Engineer: What is the target, and what do we start from? I have these two sequences.
Target: MRIGIIGLGDMGKLYAKAFSKAGYTVCGCDMPVNRERLEDELNPLGITLMDDGKDVSRVSDLIIYSVEADKLEQVVAQYGPATKYGAIVAGQTSVKHPEIAIFEKYLPADAQIITFHA
Starting binder: QVQLVESGGGLAQAGGSLRLSCAASGRIFFLAEMAWFRQPPGKEREFVAAGTVSSGSTYYADSVKGRFTISRDNAKNTVYLQMNSLKPEDTAVYYCAASLLPLGGLPEFYVYWGQGTQVTVSS

Analyst: The target is an NAD(P)-binding domain-containing protein from Sphingobacteriaceae, possibly one domain of a longer chain. The binder is a nanobody, numbered sequentially along the chain shown, not by an antibody scheme. Structures and binding changes here are all computed; no experiment has confirmed them.

Engineer: Where does the starting binder sit?

Analyst: In the model, it covers a largely oily patch. One target helix offers Leu14, Tyr15, Ala18, Phe19 and Ala22, with Tyr24 just beyond. Met1, Leu62, Ile114, Phe116 and His117 complete the surface. The binder's Phe30 in CDR1, Ser54 in CDR2 and a long CDR3 make the main contacts.

Engineer: Step 1 pairs two mutations, alanine 32 to serine in CDR1 and leucine 100 to valine in CDR3. Would they make the binder better?

Analyst: Probably not; the pair is predicted to be worse, so the starting design remains the current lead. Ala32 only grazes the target's Phe19 and Tyr24, while Leu100 packs against Ile114 and Phe116. The model doesn't settle where either new side chain sits, so the contacts can't explain the loss or say which mutation causes it.

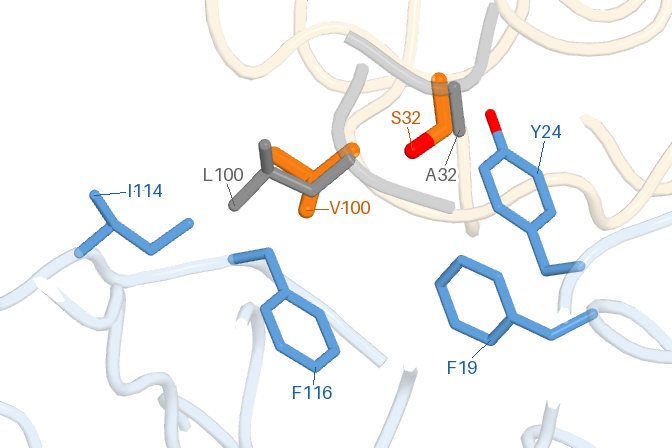
Close-up of alanine 32 to serine and leucine 100 to valine, with the old side chains gray, the new ones orange, and target residues Phe19, Tyr24, Ile114 and Phe116 blue. In every panel, a dashed line is a polar contact in that particular model; some don't hold up in repeat predictions, and the text doesn't count them.

Engineer: Step 2 is serine 54 to asparagine, in CDR2. Which direction does binding move?

Analyst: Upward, by prediction, and Asn54 enters the current lead. The Ser54 side chain hydrogen-bonds to the backbone of the target's Ala22 and packs on Tyr24. Asn54 keeps both contacts and adds a hydrogen bond to the backbone of Gly23. Its longer polar side chain probably helps it reach both.

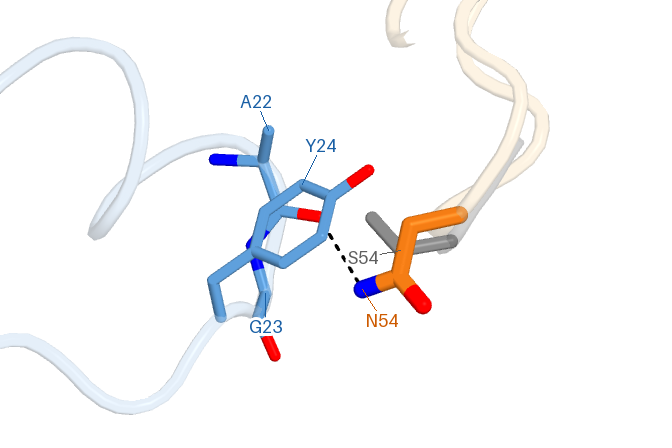
Close-up of serine 54 to asparagine, with target residues Ala22, Gly23 and Tyr24.

Engineer: Step 3 is phenylalanine 30 to leucine, in CDR1. Does it sacrifice binding strength?

Analyst: Yes, some strength is predicted to be lost, and the lead stands. Phe30 packs on the target's Met1, Phe19, Tyr24 and Leu62. Leu30 gives up all four and packs on Ile88 instead, while neighbouring Phe29 loses its contact with Gln112. Leucine is probably too small to fill the space phenylalanine does.

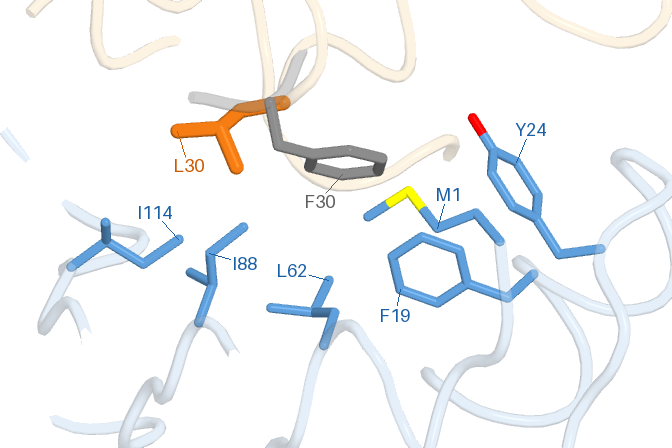
Close-up of phenylalanine 30 to leucine, with target residues Met1, Phe19, Tyr24, Leu62, Ile88 and Ile114.

Engineer: Step 4 combines phenylalanine 29 to arginine in CDR1 with proline 102 to isoleucine in CDR3. Does that variant represent an improvement in binding?

Analyst: No, a large regression is predicted, and neither mutation is kept. Phe29 packs on the target's Ile88 and Gln112; Pro102 packs on Ala18, Phe19 and Ala22. Neither replacement has a dependable modelled position. A charged arginine probably suits the neighbourhood of Ile88 poorly, but the pair doesn't show how the damage divides.

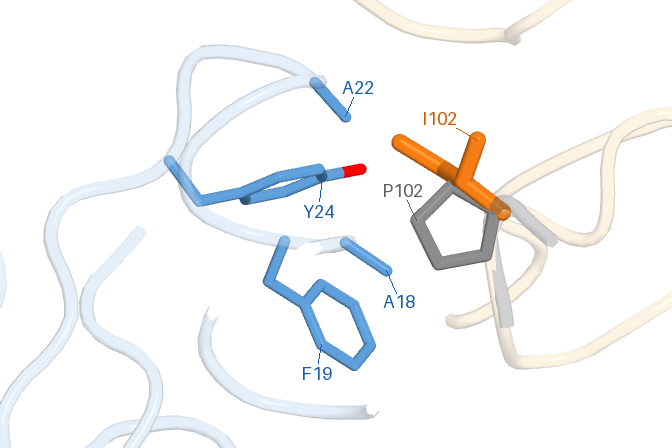
Close-up of proline 102 to isoleucine, the variant laid onto the earlier design's pose, with target residues Ala18, Phe19, Ala22 and Tyr24.

Engineer: Step 5 changes phenylalanine 29 to methionine and phenylalanine 30 to leucine. True or false: this makes a weaker binder?

Analyst: True, it is predicted to be weaker, so the lead keeps both phenylalanines. Met29 leaves Ile88 and Gln112 and only grazes the target's Met1. Leu30 again swaps its four contacts for Ile88. A new backbone-to-backbone hydrogen bond between Ser55 and the target's Ala22 doesn't rescue the design. Leucine 30 also loses on its own, so it may account for much of this; methionine's share is unknown.

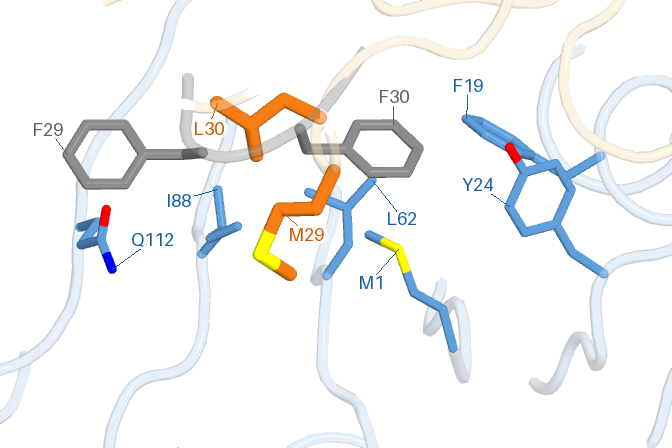
Close-up of phenylalanine 29 to methionine and phenylalanine 30 to leucine, with target residues Met1, Phe19, Tyr24, Leu62, Ile88 and Gln112.

Engineer: Step 6 moves to CDR3: leucine 100 to glycine and leucine 103 to isoleucine. If I introduce both, does binding go down?

Analyst: Yes, it is predicted to drop a long way, and the lead is unchanged. Leu100 packs on the target's Ile114 and Phe116, Leu103 on Leu14 and Ala18. The variant's contacts are unresolved, but glycine has no side chain with which to replace leucine's packing, a likely part of the loss. Isoleucine's effect isn't isolated.

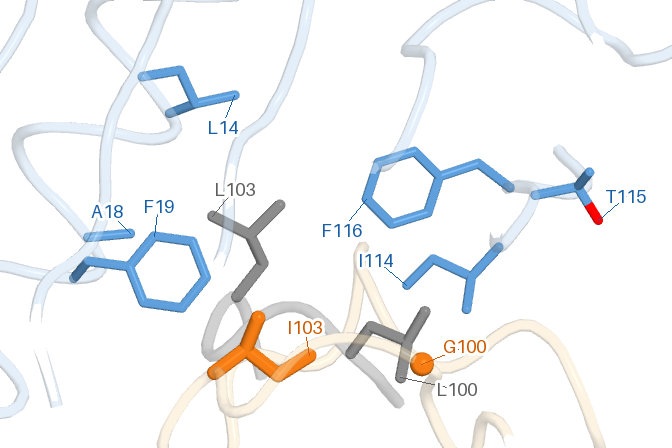
Close-up of leucine 100 to glycine and leucine 103 to isoleucine, with target residues Leu14, Ala18, Phe19, Ile114, Thr115 and Phe116.

Engineer: Step 7 is phenylalanine 30 to tyrosine. Would it make the binder better?

Analyst: Probably not; it is predicted to be worse, and Phe30 stays. Tyrosine keeps the aromatic ring but adds a hydroxyl, which may sit badly among Met1, Phe19 and Leu62 of the target. That is tentative, since the model gives Tyr30 no reliable placement.

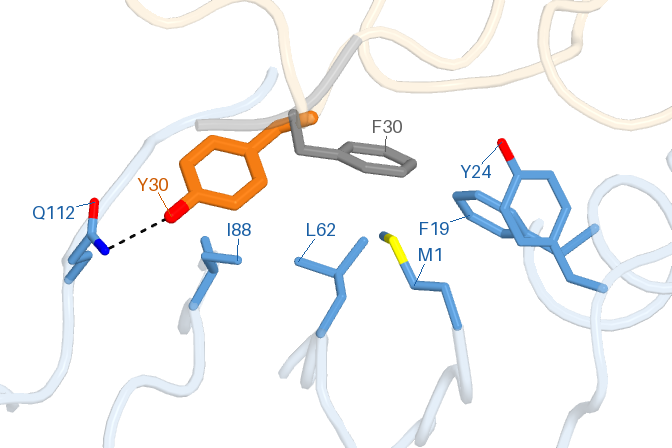
Close-up of phenylalanine 30 to tyrosine, with target residues Met1, Phe19, Tyr24, Leu62, Ile88 and Gln112.

Engineer: Step 8 joins asparagine 54 to leucine with leucine 101 to serine, in CDR3. Which direction does binding move?

Analyst: Downward, and by a large predicted margin; the lead holds. Asn54 bonds to the backbones of Ala22 and Gly23, while Leu101 packs on the target's Tyr15, Phe19 and Phe116. A leucine side chain can't hydrogen-bond, and serine offers little oily surface, so both swaps plausibly hurt. The model doesn't fix the new contacts, and the shares can't be separated.

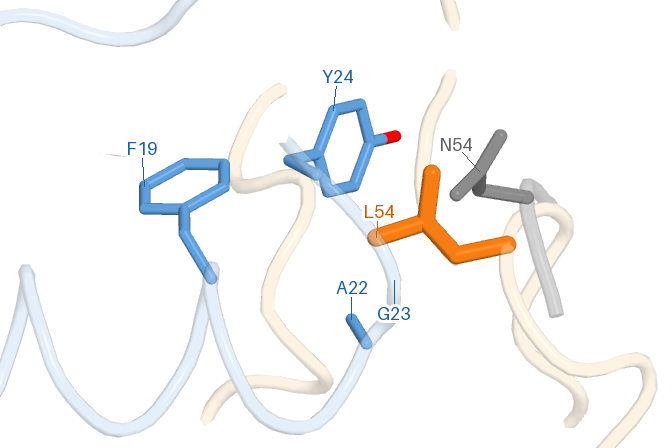
Close-up of asparagine 54 to leucine, the variant laid onto the earlier design's pose, with target residues Phe19, Ala22, Gly23 and Tyr24.

Engineer: Step 9 pairs phenylalanine 29 to alanine with leucine 103 to tyrosine. Does it sacrifice binding strength?

Analyst: No, strength is predicted to improve, and both mutations join the current lead. Ala29 touches Ile88, Gln112 and Ile114 only lightly. Tyr103 trades Leu14 and Ala18 for Lys21 and Ala22, perhaps because its larger side chain extends further along the target's helix. Leu101 loses Phe19, so not every contact improves, and the pair leaves the credit undivided.

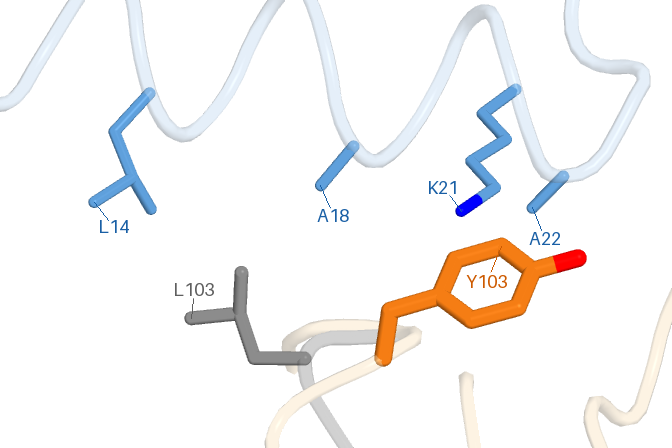
Close-up of leucine 103 to tyrosine, with target residues Leu14, Ala18, Lys21 and Ala22.

Engineer: Step 10 is asparagine 54 to serine. Does this variant represent an improvement?

Analyst: No, a large regression is predicted, so Asn54 remains. This puts back the starting residue, now beside Ala29 and Tyr103. Asn54 bonds to the backbones of Ala22 and Gly23; the shorter serine probably can't serve both. Its position is uncertain in the model, and the contacts don't explain why the loss is so large.

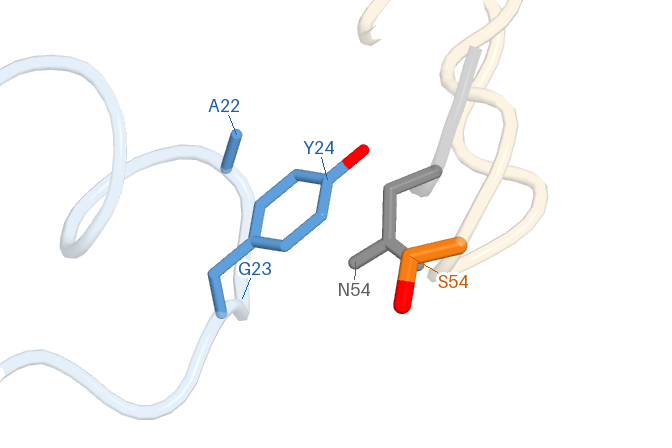
Close-up of asparagine 54 to serine, with target residues Ala22, Gly23 and Tyr24.

Engineer: Step 11 is alanine 32 to phenylalanine. True or false: it makes the binder weaker?

Analyst: True, and much weaker by prediction; Ala32 stays in the lead. Alanine lightly touches the target's Phe19 and Tyr24. Phenylalanine is far larger, and there may be no room for it, though the model leaves its position open.

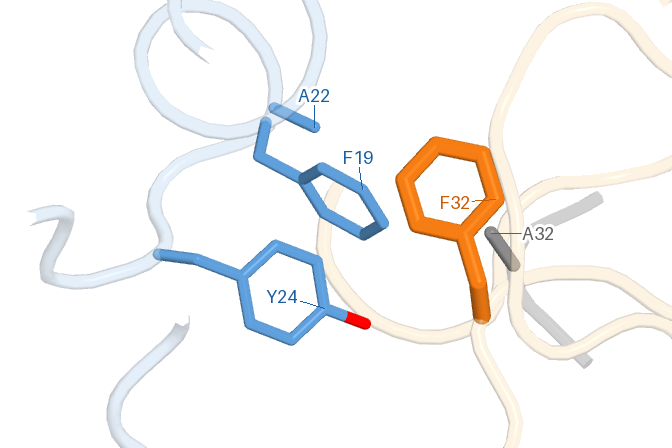
Close-up of alanine 32 to phenylalanine, with target residues Phe19, Ala22 and Tyr24.

Engineer: Step 12 is leucine 101 to asparagine. If I introduce it, does binding go down?

Analyst: Yes, a steep drop is predicted, and the lead keeps Leu101. In this lead, Leu101 packs on the target's Leu14 and Tyr15. Asparagine is similar in size but polar, so the likely cost is lost oily packing. No trustworthy contacts are modelled for it.

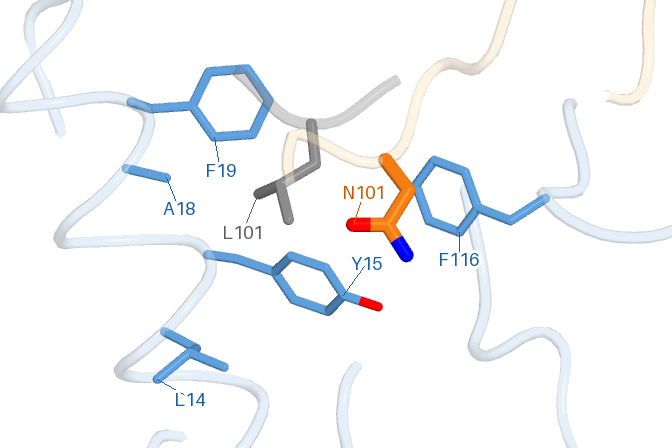
Close-up of leucine 101 to asparagine, with target residues Leu14, Tyr15, Ala18, Phe19 and Phe116.

Engineer: Step 13 makes phenylalanine 30 tryptophan and asparagine 54 tyrosine. Would that make the binder better?

Analyst: Probably not; it looks much worse in the predictions, and the lead doesn't change. Trp30 keeps Met1 but exchanges Phe19, Tyr24 and Leu62 for Asp61 and Ile88. Tyr54 still packs on the target's Tyr24 but loses both backbone hydrogen bonds. Leu101 regains Phe19, yet that doesn't offset the rest. Losing the polar link at 54 is a plausible cause, though tryptophan's part can't be separated.

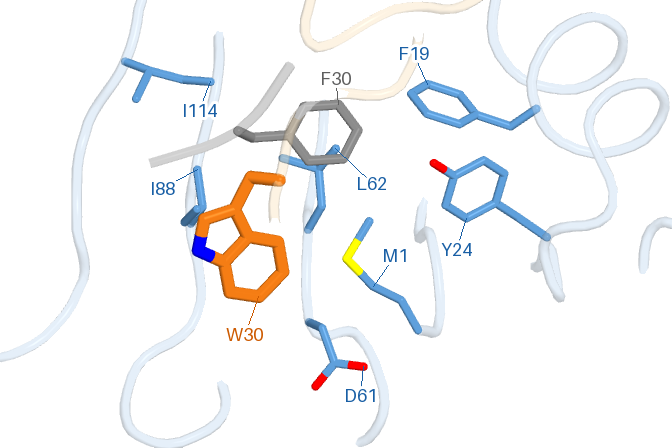
Close-up of phenylalanine 30 to tryptophan, with target residues Met1, Phe19, Tyr24, Asp61, Leu62, Ile88 and Ile114.

Engineer: Step 14 takes leucine 100 to arginine and proline 102 to leucine. Which direction does binding move?

Analyst: Downward, with a large predicted loss, and neither is adopted. Leu100 packs on the target's Ile114 and Phe116, where a charge is probably unwelcome. Pro102 packs on Ala18, Phe19 and Ala22. Neither new side chain is placed with confidence, and leucine 102 isn't tested alone.

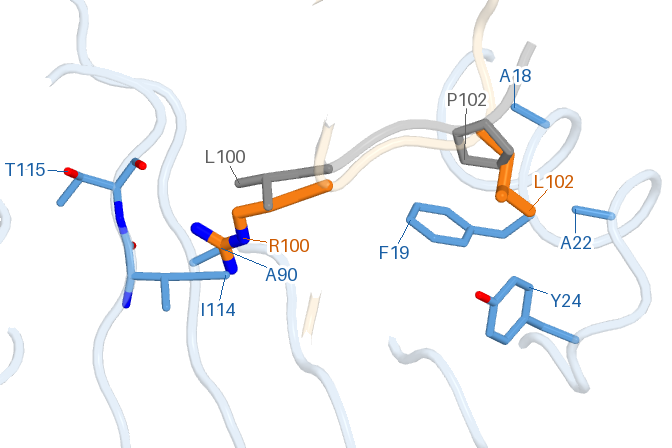
Close-up of leucine 100 to arginine and proline 102 to leucine, the variant laid onto the earlier design's pose, with target residues Ala18, Phe19, Ala22, Tyr24, Ala90, Ile114 and Thr115.

Engineer: Step 15 changes threonine 52 to valine, in CDR2, and leucine 100 to valine. Does it sacrifice binding strength?

Analyst: No, strength is predicted to improve, and both valines enter the current lead. Thr52 has no steady contact with the target; Val52 packs on Ala22, which may favour its less polar side chain. Val100 keeps Ile114 and Phe116. Nearby, Phe109 gains Met11 and Val111 gains Thr115. The two mutations' effects aren't separated.

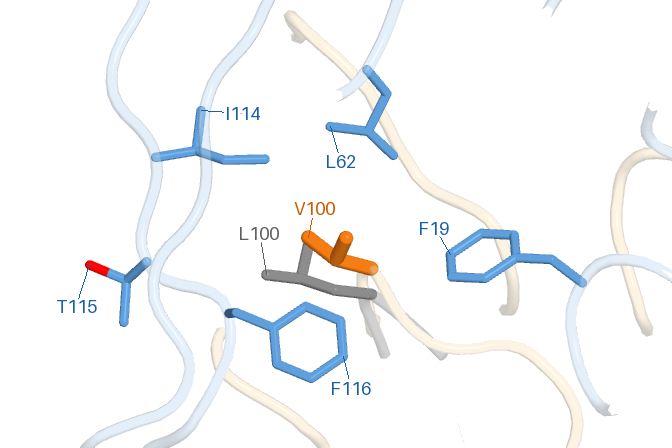
Close-up of leucine 100 to valine, with target residues Phe19, Leu62, Ile114, Thr115 and Phe116.

Engineer: Step 16 combines alanine 32 to tryptophan with valine 111 to phenylalanine, in CDR3. Does it represent an improvement?

Analyst: No, a large regression is predicted, and the lead stays put. Ala32 grazes Phe19 and Tyr24; Val111 packs on the target's Thr115, Phe116 and His117. Both replacements are much bulkier, so crowding is a reasonable suspicion, but the model resolves neither and the pair hides their shares.

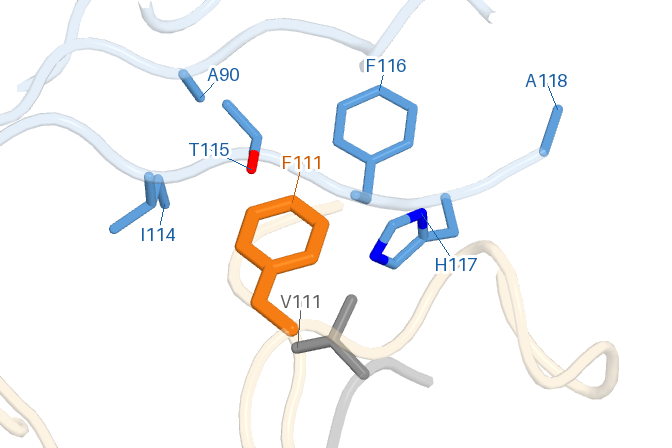
Close-up of valine 111 to phenylalanine, with target residues Ala90, Ile114, Thr115, Phe116, His117 and Ala118.

Engineer: Which design finishes best?

Analyst: The lead from step 15, with Ala29, Val52, Asn54, Val100 and Tyr103. It is predicted to bind far better than the start, with moderate confidence in its modelled interface.
Final binder: QVQLVESGGGLAQAGGSLRLSCAASGRIAFLAEMAWFRQPPGKEREFVAAGVVNSGSTYYADSVKGRFTISRDNAKNTVYLQMNSLKPEDTAVYYCAASVLPYGGLPEFYVYWGQGTQVTVSS

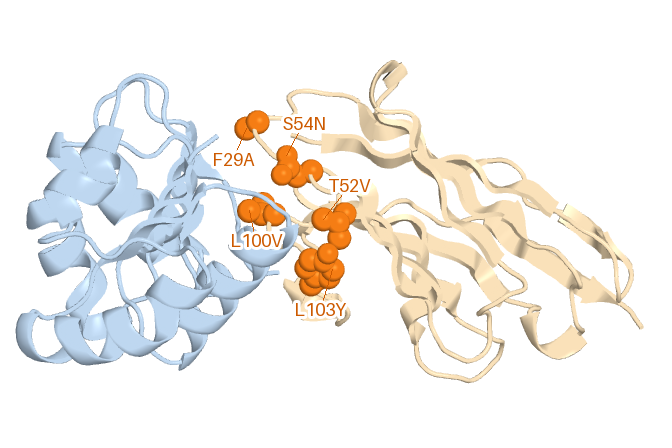
The whole final complex, with the target pale blue, the binder pale orange, and the side chains that differ from the start shown as orange spheres.

Engineer: So what does this target want from a binder?

Analyst: The predictions favor oily side chains over the patch, plus one well-placed polar group. At 30, phenylalanine suits Met1, Phe19, Tyr24 and Leu62; leucine and tyrosine each lose alone, and tryptophan loses in a pair. At 54, asparagine is preferred for its side-chain bonds to the backbones of Ala22 and Gly23. Serine there costs a lot, and leucine and tyrosine sit in losing pairs.

Engineer: And CDR3?

Analyst: Keep leucine at 101, since asparagine alone is heavily penalized. Proline at 102 and valine at 111 look worth keeping, though their replacements are tested only in pairs. Position 100 seems to want an oily side chain: glycine and arginine appear in losing pairs, while valine loses with one partner and wins with another. Tyrosine 103 reaches Lys21 and Ala22, but its gain is shared with alanine 29, as valine 52's is with valine 100.

Engineer: What should I avoid?

Analyst: Bulk at 32, where phenylalanine alone is strongly disfavored; polar replacements at 101; and loss of the hydrogen-bonding side chain at 54. Charge at 29 or 100 also looks risky, though only paired mutations support that.